The binder covers a surface of methionine aminopeptidase made mostly of loops, rich in histidines and aromatic side chains, with stretches of strand alongside. This enzyme removes the first methionine from newly made proteins.

Target sequence: MLSDDILSNIEKYRLQGYIIPHPSLIKTQEQLEGIRISGKITTEILALLDREIHPGMTTAQIDKLVYDYTADHGAVPATLNYNGFPKSVCTSINDVVCHGIPSDKTVLKPGDIINIDVSTILNGFFSDASRMYLVGEVSPQAKRLVKVTKECLELGTRQVKPYGSINDIGRAIEPYANQNGYTVVRDLGGHGVGLKFHEEPHVDHFEKTGKGVLMLPGMVFTVEPMINEGGYSVKMAHDNWTITTRDGSLSAQWEYTIAVTETGYEILAG

Starting design, a helical minibinder of 73 residues: DDRESELVRQAREAVERAKASGDPELTQKARGAFAFLPPYLSSPADRVRMKQIAGQPLTPQEEAMLRRAEARQ

Co-folded model of the target and the binder:
Amino acid sequence: MLSDDILSNIEKYRLQGYIIPHPSLIKTQEQLEGIRISGKITTEILALLDREIHPGMTTAQIDKLVYDYTADHGAVPATLNYNGFPKSVCTSINDVVCHGIPSDKTVLKPGDIINIDVSTILNGFFSDASRMYLVGEVSPQAKRLVKVTKECLELGTRQVKPYGSINDIGRAIEPYANQNGYTVVRDLGGHGVGLKFHEEPHVDHFEKTGKGVLMLPGMVFTVEPMINEGGYSVKMAHDNWTITTRDGSLSAQWEYTIAVTETGYEILAG
Amino acid sequence: DDRESELVRQAREAVERAKASGDPELTQKARGAFAFLPPYLSSPADRVRMKQIAGQPLTPQEEAMLRRAEARQ
């Protein structure tokens, strides 16, 4: 789907040191529309959760709400049975960075912060987005982390544009997070999405040298910074899914699925 | 980002435990260990080991890859 003008300019970018994305990463207009429609369902679920989250709720109840809404709209949760993941959504509380598994035994308490990460498949098209939720009265320290993390998402998102470097995302995010006293998780990042749950490109939210992948119209990927109150080191729990901060500090995450357009970007889910 | 991640180290340990035990529950848990990791953190050999514990047949190329990885130890 690349125009002749874009093709003639690609050699110039390669000589400048950009990594040129494979043409298969450029979605057609029909594919973009399919991803957009999937993204609407994902976004509606996140909005539903803005109204439903309360202290005393279990993360299994969150899972049920997500599953039911997804199924009621003709879609399938992307996480369910994904390499054996047992639930329809990831629920990550406090020092859990990502991939927390919903459980009947995990009860939301006043003061908790929780990321809820929703991924849906509709007619073969994937979308992926997450929000932070504050459970009851949350400390000023936790509120600030959540707020700054959303600002990191917005700063990173504004870097998404045709013919820019994907590394500009982390170049915007990491200095801002550090200036606010936080660190950016390095071991995980964003990813391409749309025709599969996880595609190229990989998106780092920390500063990297070099040009990196060239962003081209029709590419679709996530921006999803994970921001830690303490150090950026993480570890895996014994369930082999749940990722926590190594030092027990709080972590927050916000996520959009974003398409690169001819003039900038479009948020497809968030 | 070229250094071995703690997540990768833990994922490899999970795979080794599953392989040594033959336990279906450990095998299922080991599948998850690499599922969300960025591709550049896992080696081609890591991915072939995942196929092996899943009971999937390996190609001659994949078998050779594992032999080369073990020889570097």

All structures and outcomes here are computational predictions, based on computer models of the interface rather than on measurements. Each mutant is built on the running best and compared with it.

What does A14S+F36Y do to the starting design?

It ranks worse and is dropped. Binder A14, in helix 1, only grazes target N240, while F36, in helix 2, nestles among target Y82, H99, H198 and W241. The mutant cannot be placed reliably on the target. An added hydroxyl may fit poorly among those rings, but either change could be responsible.

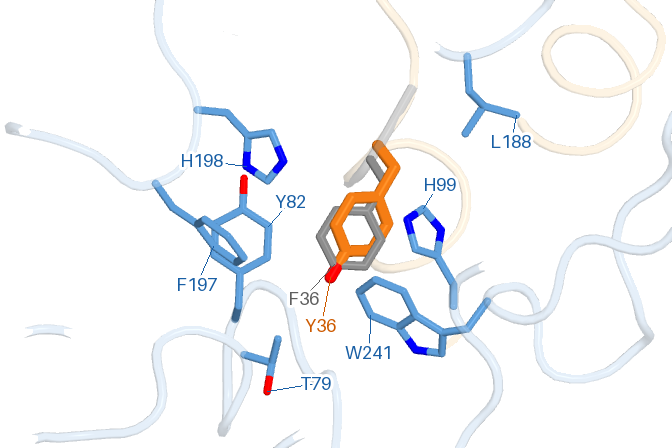
F36Y near target Y82, H99, H198 and W241, with the old side chain gray, the new one orange and target residues blue. These views use one predicted model apiece and draw its polar contacts as dashes; a bond that most other predictions lack is treated as absent in the text.

How does E6L, in helix 1, fare?

It is predicted to be neutral and is not kept. The glutamate brushes target D187, V234 and R246, whereas leucine lies against K235 and R246. Their long side chains offer nonpolar surface, but using it brings no evident gain here.

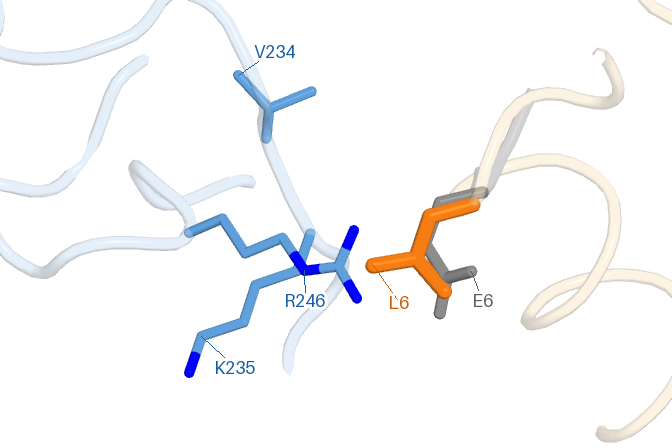
E6L beside target V234, K235 and R246.

Does A45V matter?

The ranking hardly moves, so alanine stays. Neither side chain at this helix 3 position keeps steady contact with the target.

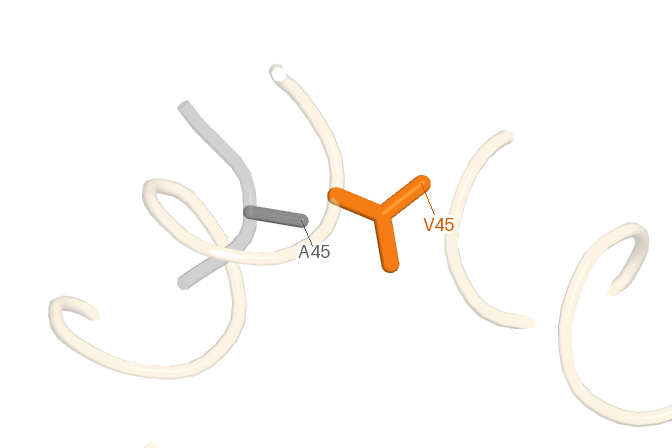
A45V, with no target residue close enough to draw.

What about D1E, at the binder's N terminus?

Predicted affinity is essentially unchanged, and the change is left out. Neither acid engages the target consistently. Elsewhere, binder A33 loses touch with target N240 at no apparent cost.

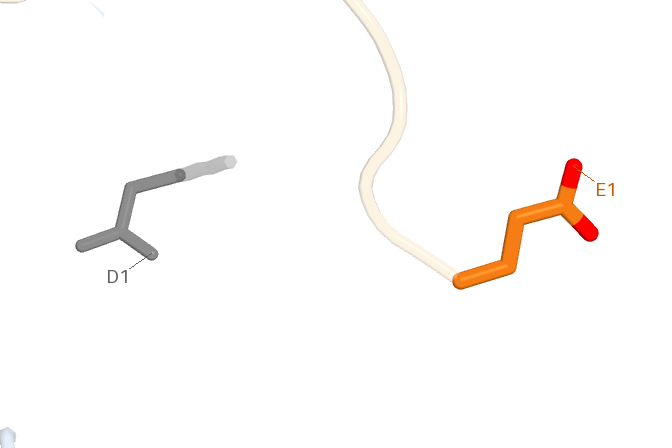
D1E, with the old binder overlaid on the new pose and no target residue near enough to show.

What comes of L7F+Y40W?

The pair ranks about level and is set aside, although the binder shifts position. In helix 1, phenylalanine keeps leucine's contacts with target V234, K235, M236 and I243 but leaves D187 and L188. In helix 2, tyrosine's hydrogen bonds to target H202 and D204 give way to tryptophan resting against H99, L188, H191 and H198, with a backbone hydrogen bond to G189.

Binder F34 gains target M236 and N240, while binder S5 and K29 lose their hydrogen bonds. The gains and losses may cancel.

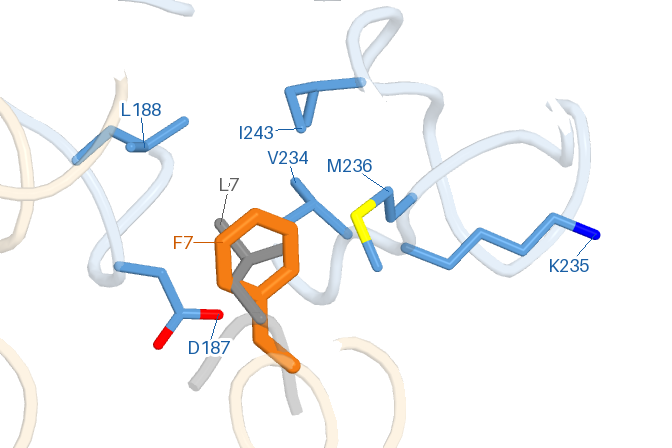
L7F among target D187, L188, V234, K235, M236 and I243.

What happens with S5V, in the loop before helix 1?

The change is predicted to diminish binding and is discarded. Serine hydrogen-bonds to target D187, and with valine no dependable pose emerges. A nonpolar group may sit badly beside that acid. The lost bond alone is a doubtful explanation, since the previous mutant loses it too.

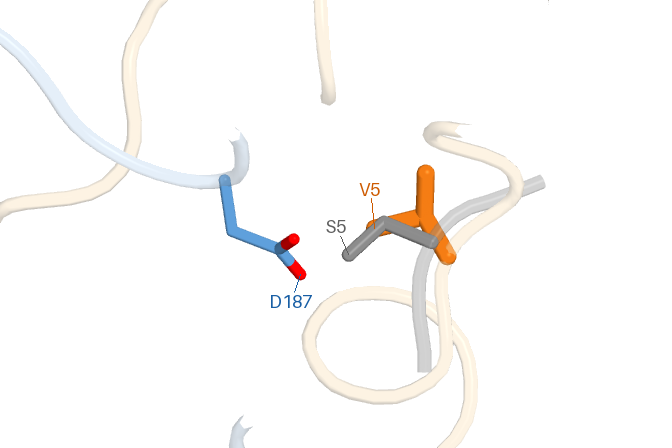
S5V next to target D187.

How does A33R, in helix 2, compare?

This mutant is expected to be a much stronger binder and becomes the running best. Alanine touches target M236 and N240, and arginine touches only N240, but the whole binder shifts. Its F34 now meets target M236 and N240, and P39 meets H198. Binder S5 and L7 let go of target D187, and K29 loses its backbone bond to N240. The gain plausibly comes from the new seating more than from arginine's own contact.

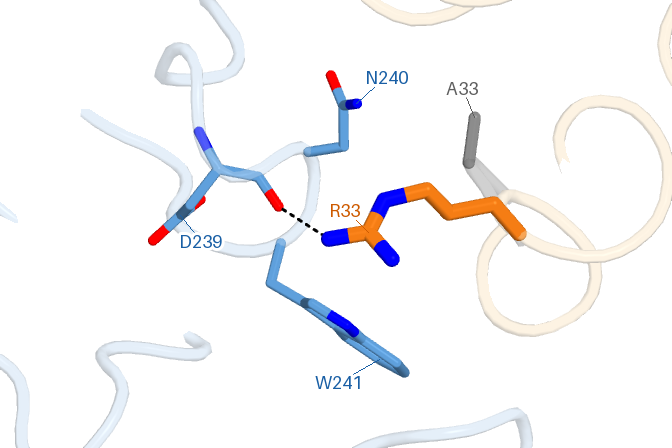
A33R near target D239, N240 and W241, with the old binder overlaid on the new pose.

With that in place, what does Y40N do?

Predicted affinity decreases sharply, so tyrosine stays. In the shifted pose, its ring lies against target H99, L188, H191 and H198, and it hydrogen-bonds to H198. Asparagine retains only the backbone bond to G189. It is probably too small to fill this histidine-lined site, and new contacts of binder F36 with target Y82 and of L41 with L188 do not compensate.

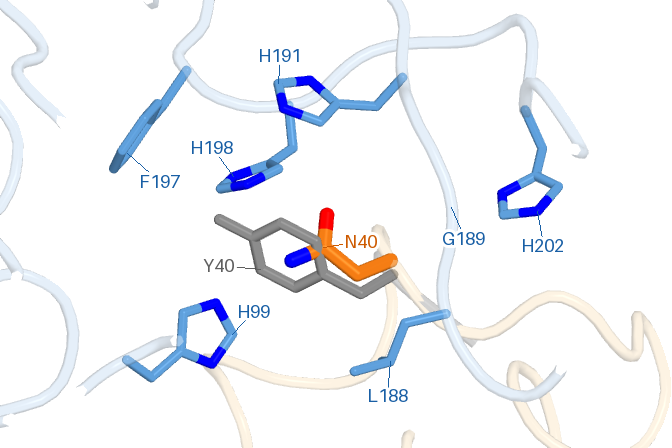
Y40N among target H99, L188, G189, H191, H198 and H202.

What is the effect of E6L+P38G?

The pair is predicted to boost binding, and both changes are carried forward. Leucine trades the glutamate's salt bridge with target R246 for nonpolar contact, still touching K235. Position 38, in helix 2, has no steady target contact as either proline or glycine. Binder R33 gains target W241 and F36 gains Y82 and F85, while L7 loses I243 and Y40 loses L188.

Glycine may let helix 2 settle against the aromatic residues. However, it is not tested alone, and E6L by itself was neutral on a different background, so the credit cannot be divided.

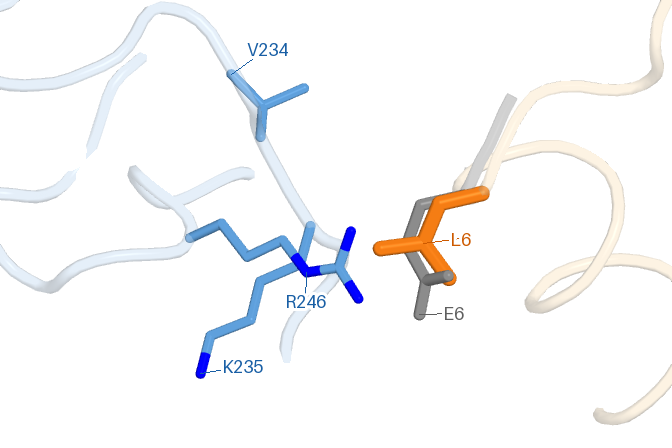
E6L with target V234, K235 and R246.

Where does L7F+Q10N land?

It ranks worse and is not adopted. Phenylalanine picks up target D187 and I243 but gives up L188 and K235. In the same helix, glutamine lies against target M236 and hydrogen-bonds to its backbone, while the shorter asparagine makes no lasting contact. Binder L6 also loses target K235 and R246. Helix 1 seems to loosen, though neither change is isolated.

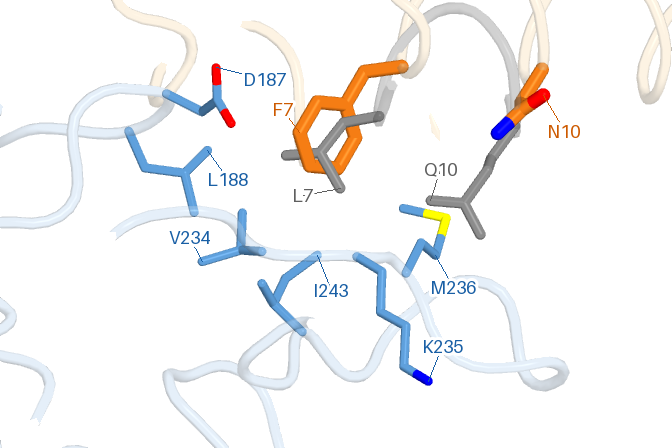
L7F+Q10N near target D187, L188, V234, K235, M236 and I243.

What if R33A restores the original alanine?

The reversal is predicted to be beneficial and gives the new running best. Alanine touches target N240 and W241 just as arginine does, and binder S42 loses a hydrogen bond to the backbone of target L188. These contacts do not explain the gain. Arginine helped the starting design but appears dispensable once L6 and G38 are present.

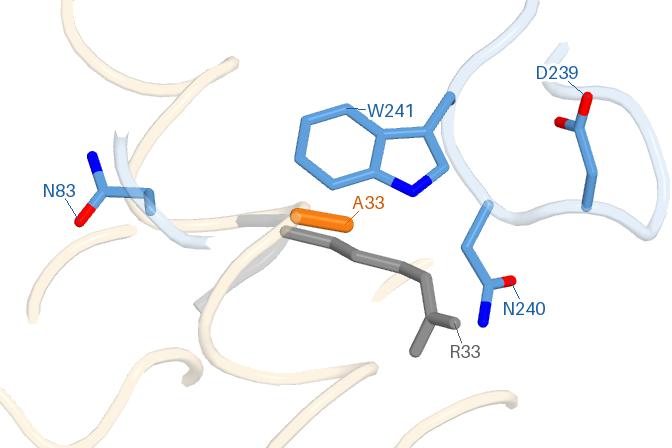
R33A beside target N83, D239, N240 and W241.

Does S5R make a difference?

Its predicted effect is neutral, so serine remains. Serine now only skims target D187, whereas arginine forms a salt bridge with it. The attraction may be offset by the cost of shedding water and restraining a flexible side chain.

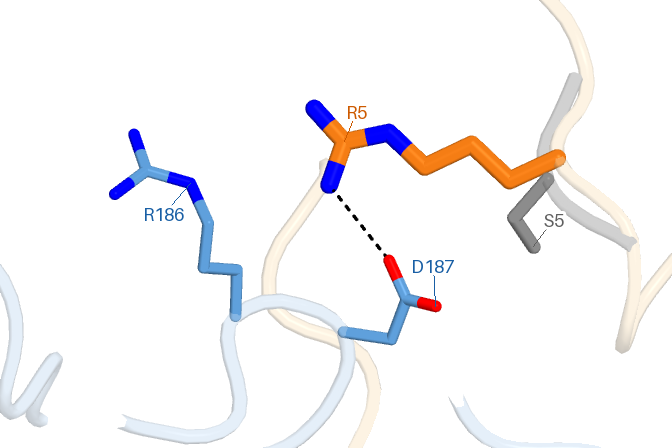
S5R near target R186 and D187.

And L7H?

This mutant is expected to be a weaker binder and is dropped. Leucine sits among target L188, V234, K235 and M236. Histidine keeps only V234 of these and hydrogen-bonds to D187, while neighboring binder L6 loses target K235 and R246. A polar ring seems a poor match for this largely nonpolar patch, despite the new bond and another between binder R47 and target H202.

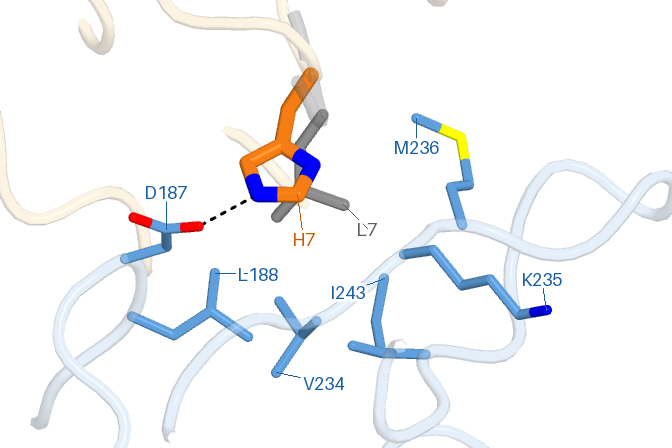
L7H among target D187, L188, V234, K235, M236 and I243.

What does A14V bring?

Predicted binding holds steady, and the change is not retained. Valine makes fuller contact with target N240 than alanine does, and binder S42 regains its bond to the backbone of target L188. Extra nonpolar bulk against a polar amide probably offers little.

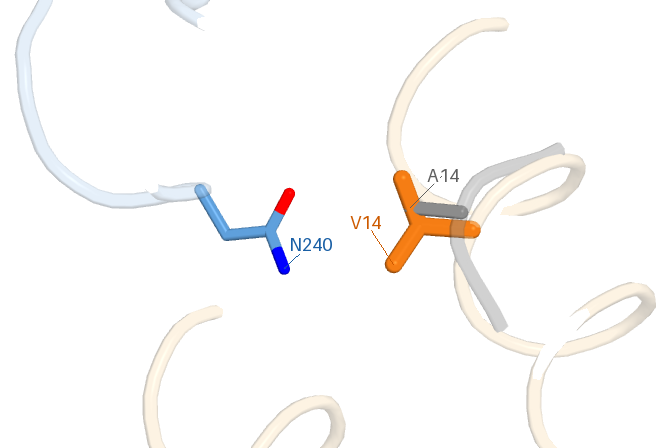
A14V next to target N240.

How about R31Q, in helix 2?

It ranks about the same, so arginine stays. Neither residue has a persistent partner on the target, which may be why the charge matters little.

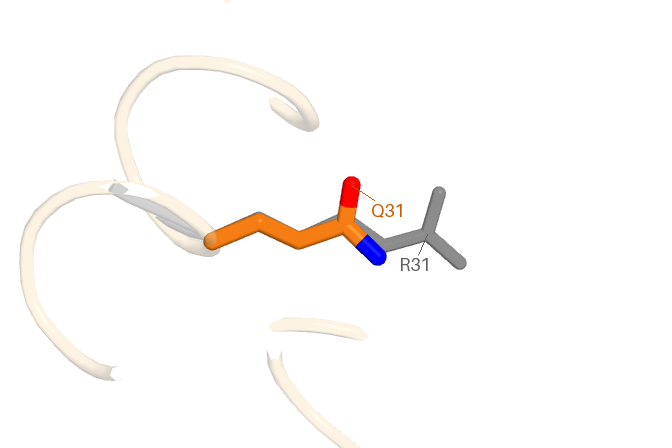
R31Q, with no target residue within drawing range.

What is the outcome of Q10M+L37Y?

The combination is predicted to be deleterious and is discarded. Methionine touches target K235 and M236 but cannot make glutamine's hydrogen bond to the M236 backbone. In helix 2, tyrosine keeps leucine's contact with target I243 and adds H99 and M236. The lost bond may outweigh the added contacts, or tyrosine may be too bulky, and this mutant cannot separate the two.

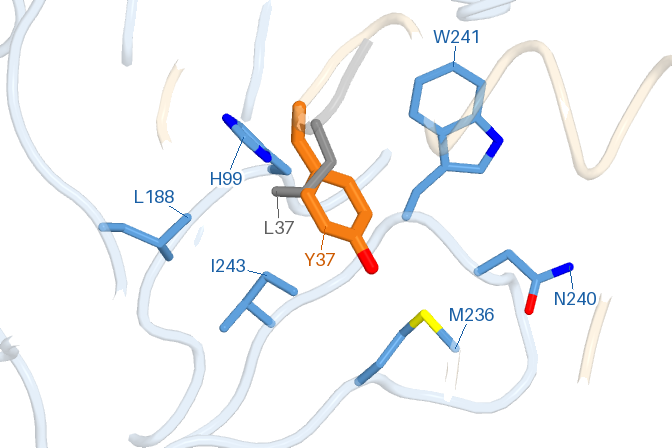
L37Y among target H99, L188, M236, N240, W241 and I243.

The best design overall differs from the start only by E6L+P38G. It ranks far better, and its interface is modelled with confidence.

Final design: DDRESLLVRQAREAVERAKASGDPELTQKARGAFAFLGPYLSSPADRVRMKQIAGQPLTPQEEAMLRRAEARQ

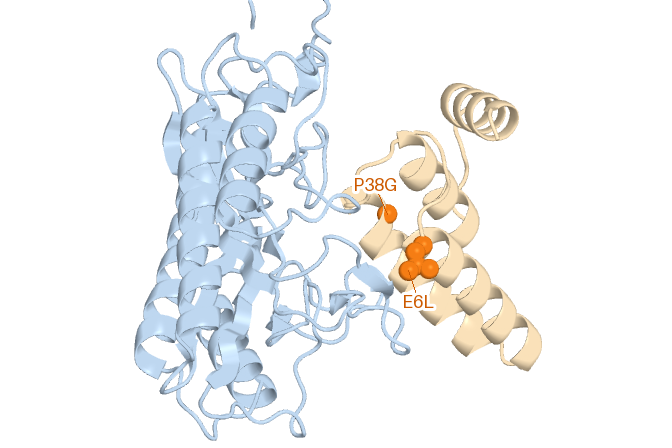
The whole final complex, with the target pale blue, the binder pale orange and the side chains that differ from the start as orange spheres.

What, then, does this target want from a binder?

In helix 1, the predictions favor leucine at position 7, against the target's nonpolar L188, V234 and M236. They also favor keeping Q10, which bonds to the M236 backbone, although both of its replacements come paired with other changes. L6, against target K235 and R246, is favored together with G38.

In helix 2, they favor a large aromatic at position 40, where tyrosine meets target H99, H191 and H198. Binder F36 sits among target Y82, F85, H99 and W241, and F34 lies against M236 and N240, though neither is varied alone. Alanine suffices at position 33 once L6 and G38 are present. Just past this helix, binder S42 hydrogen-bonds to target H202 and D204 and to the backbone of R186 and D187.

The predictions argue against a small polar residue at 40, histidine at 7 and, at least in the starting design, valine at 5. The changes tried at 1, 31 and 45, which lack steady target contacts, make little difference. An added salt bridge or fuller contact does not by itself raise predicted affinity, and a change that helps one design may be worth undoing in a later one.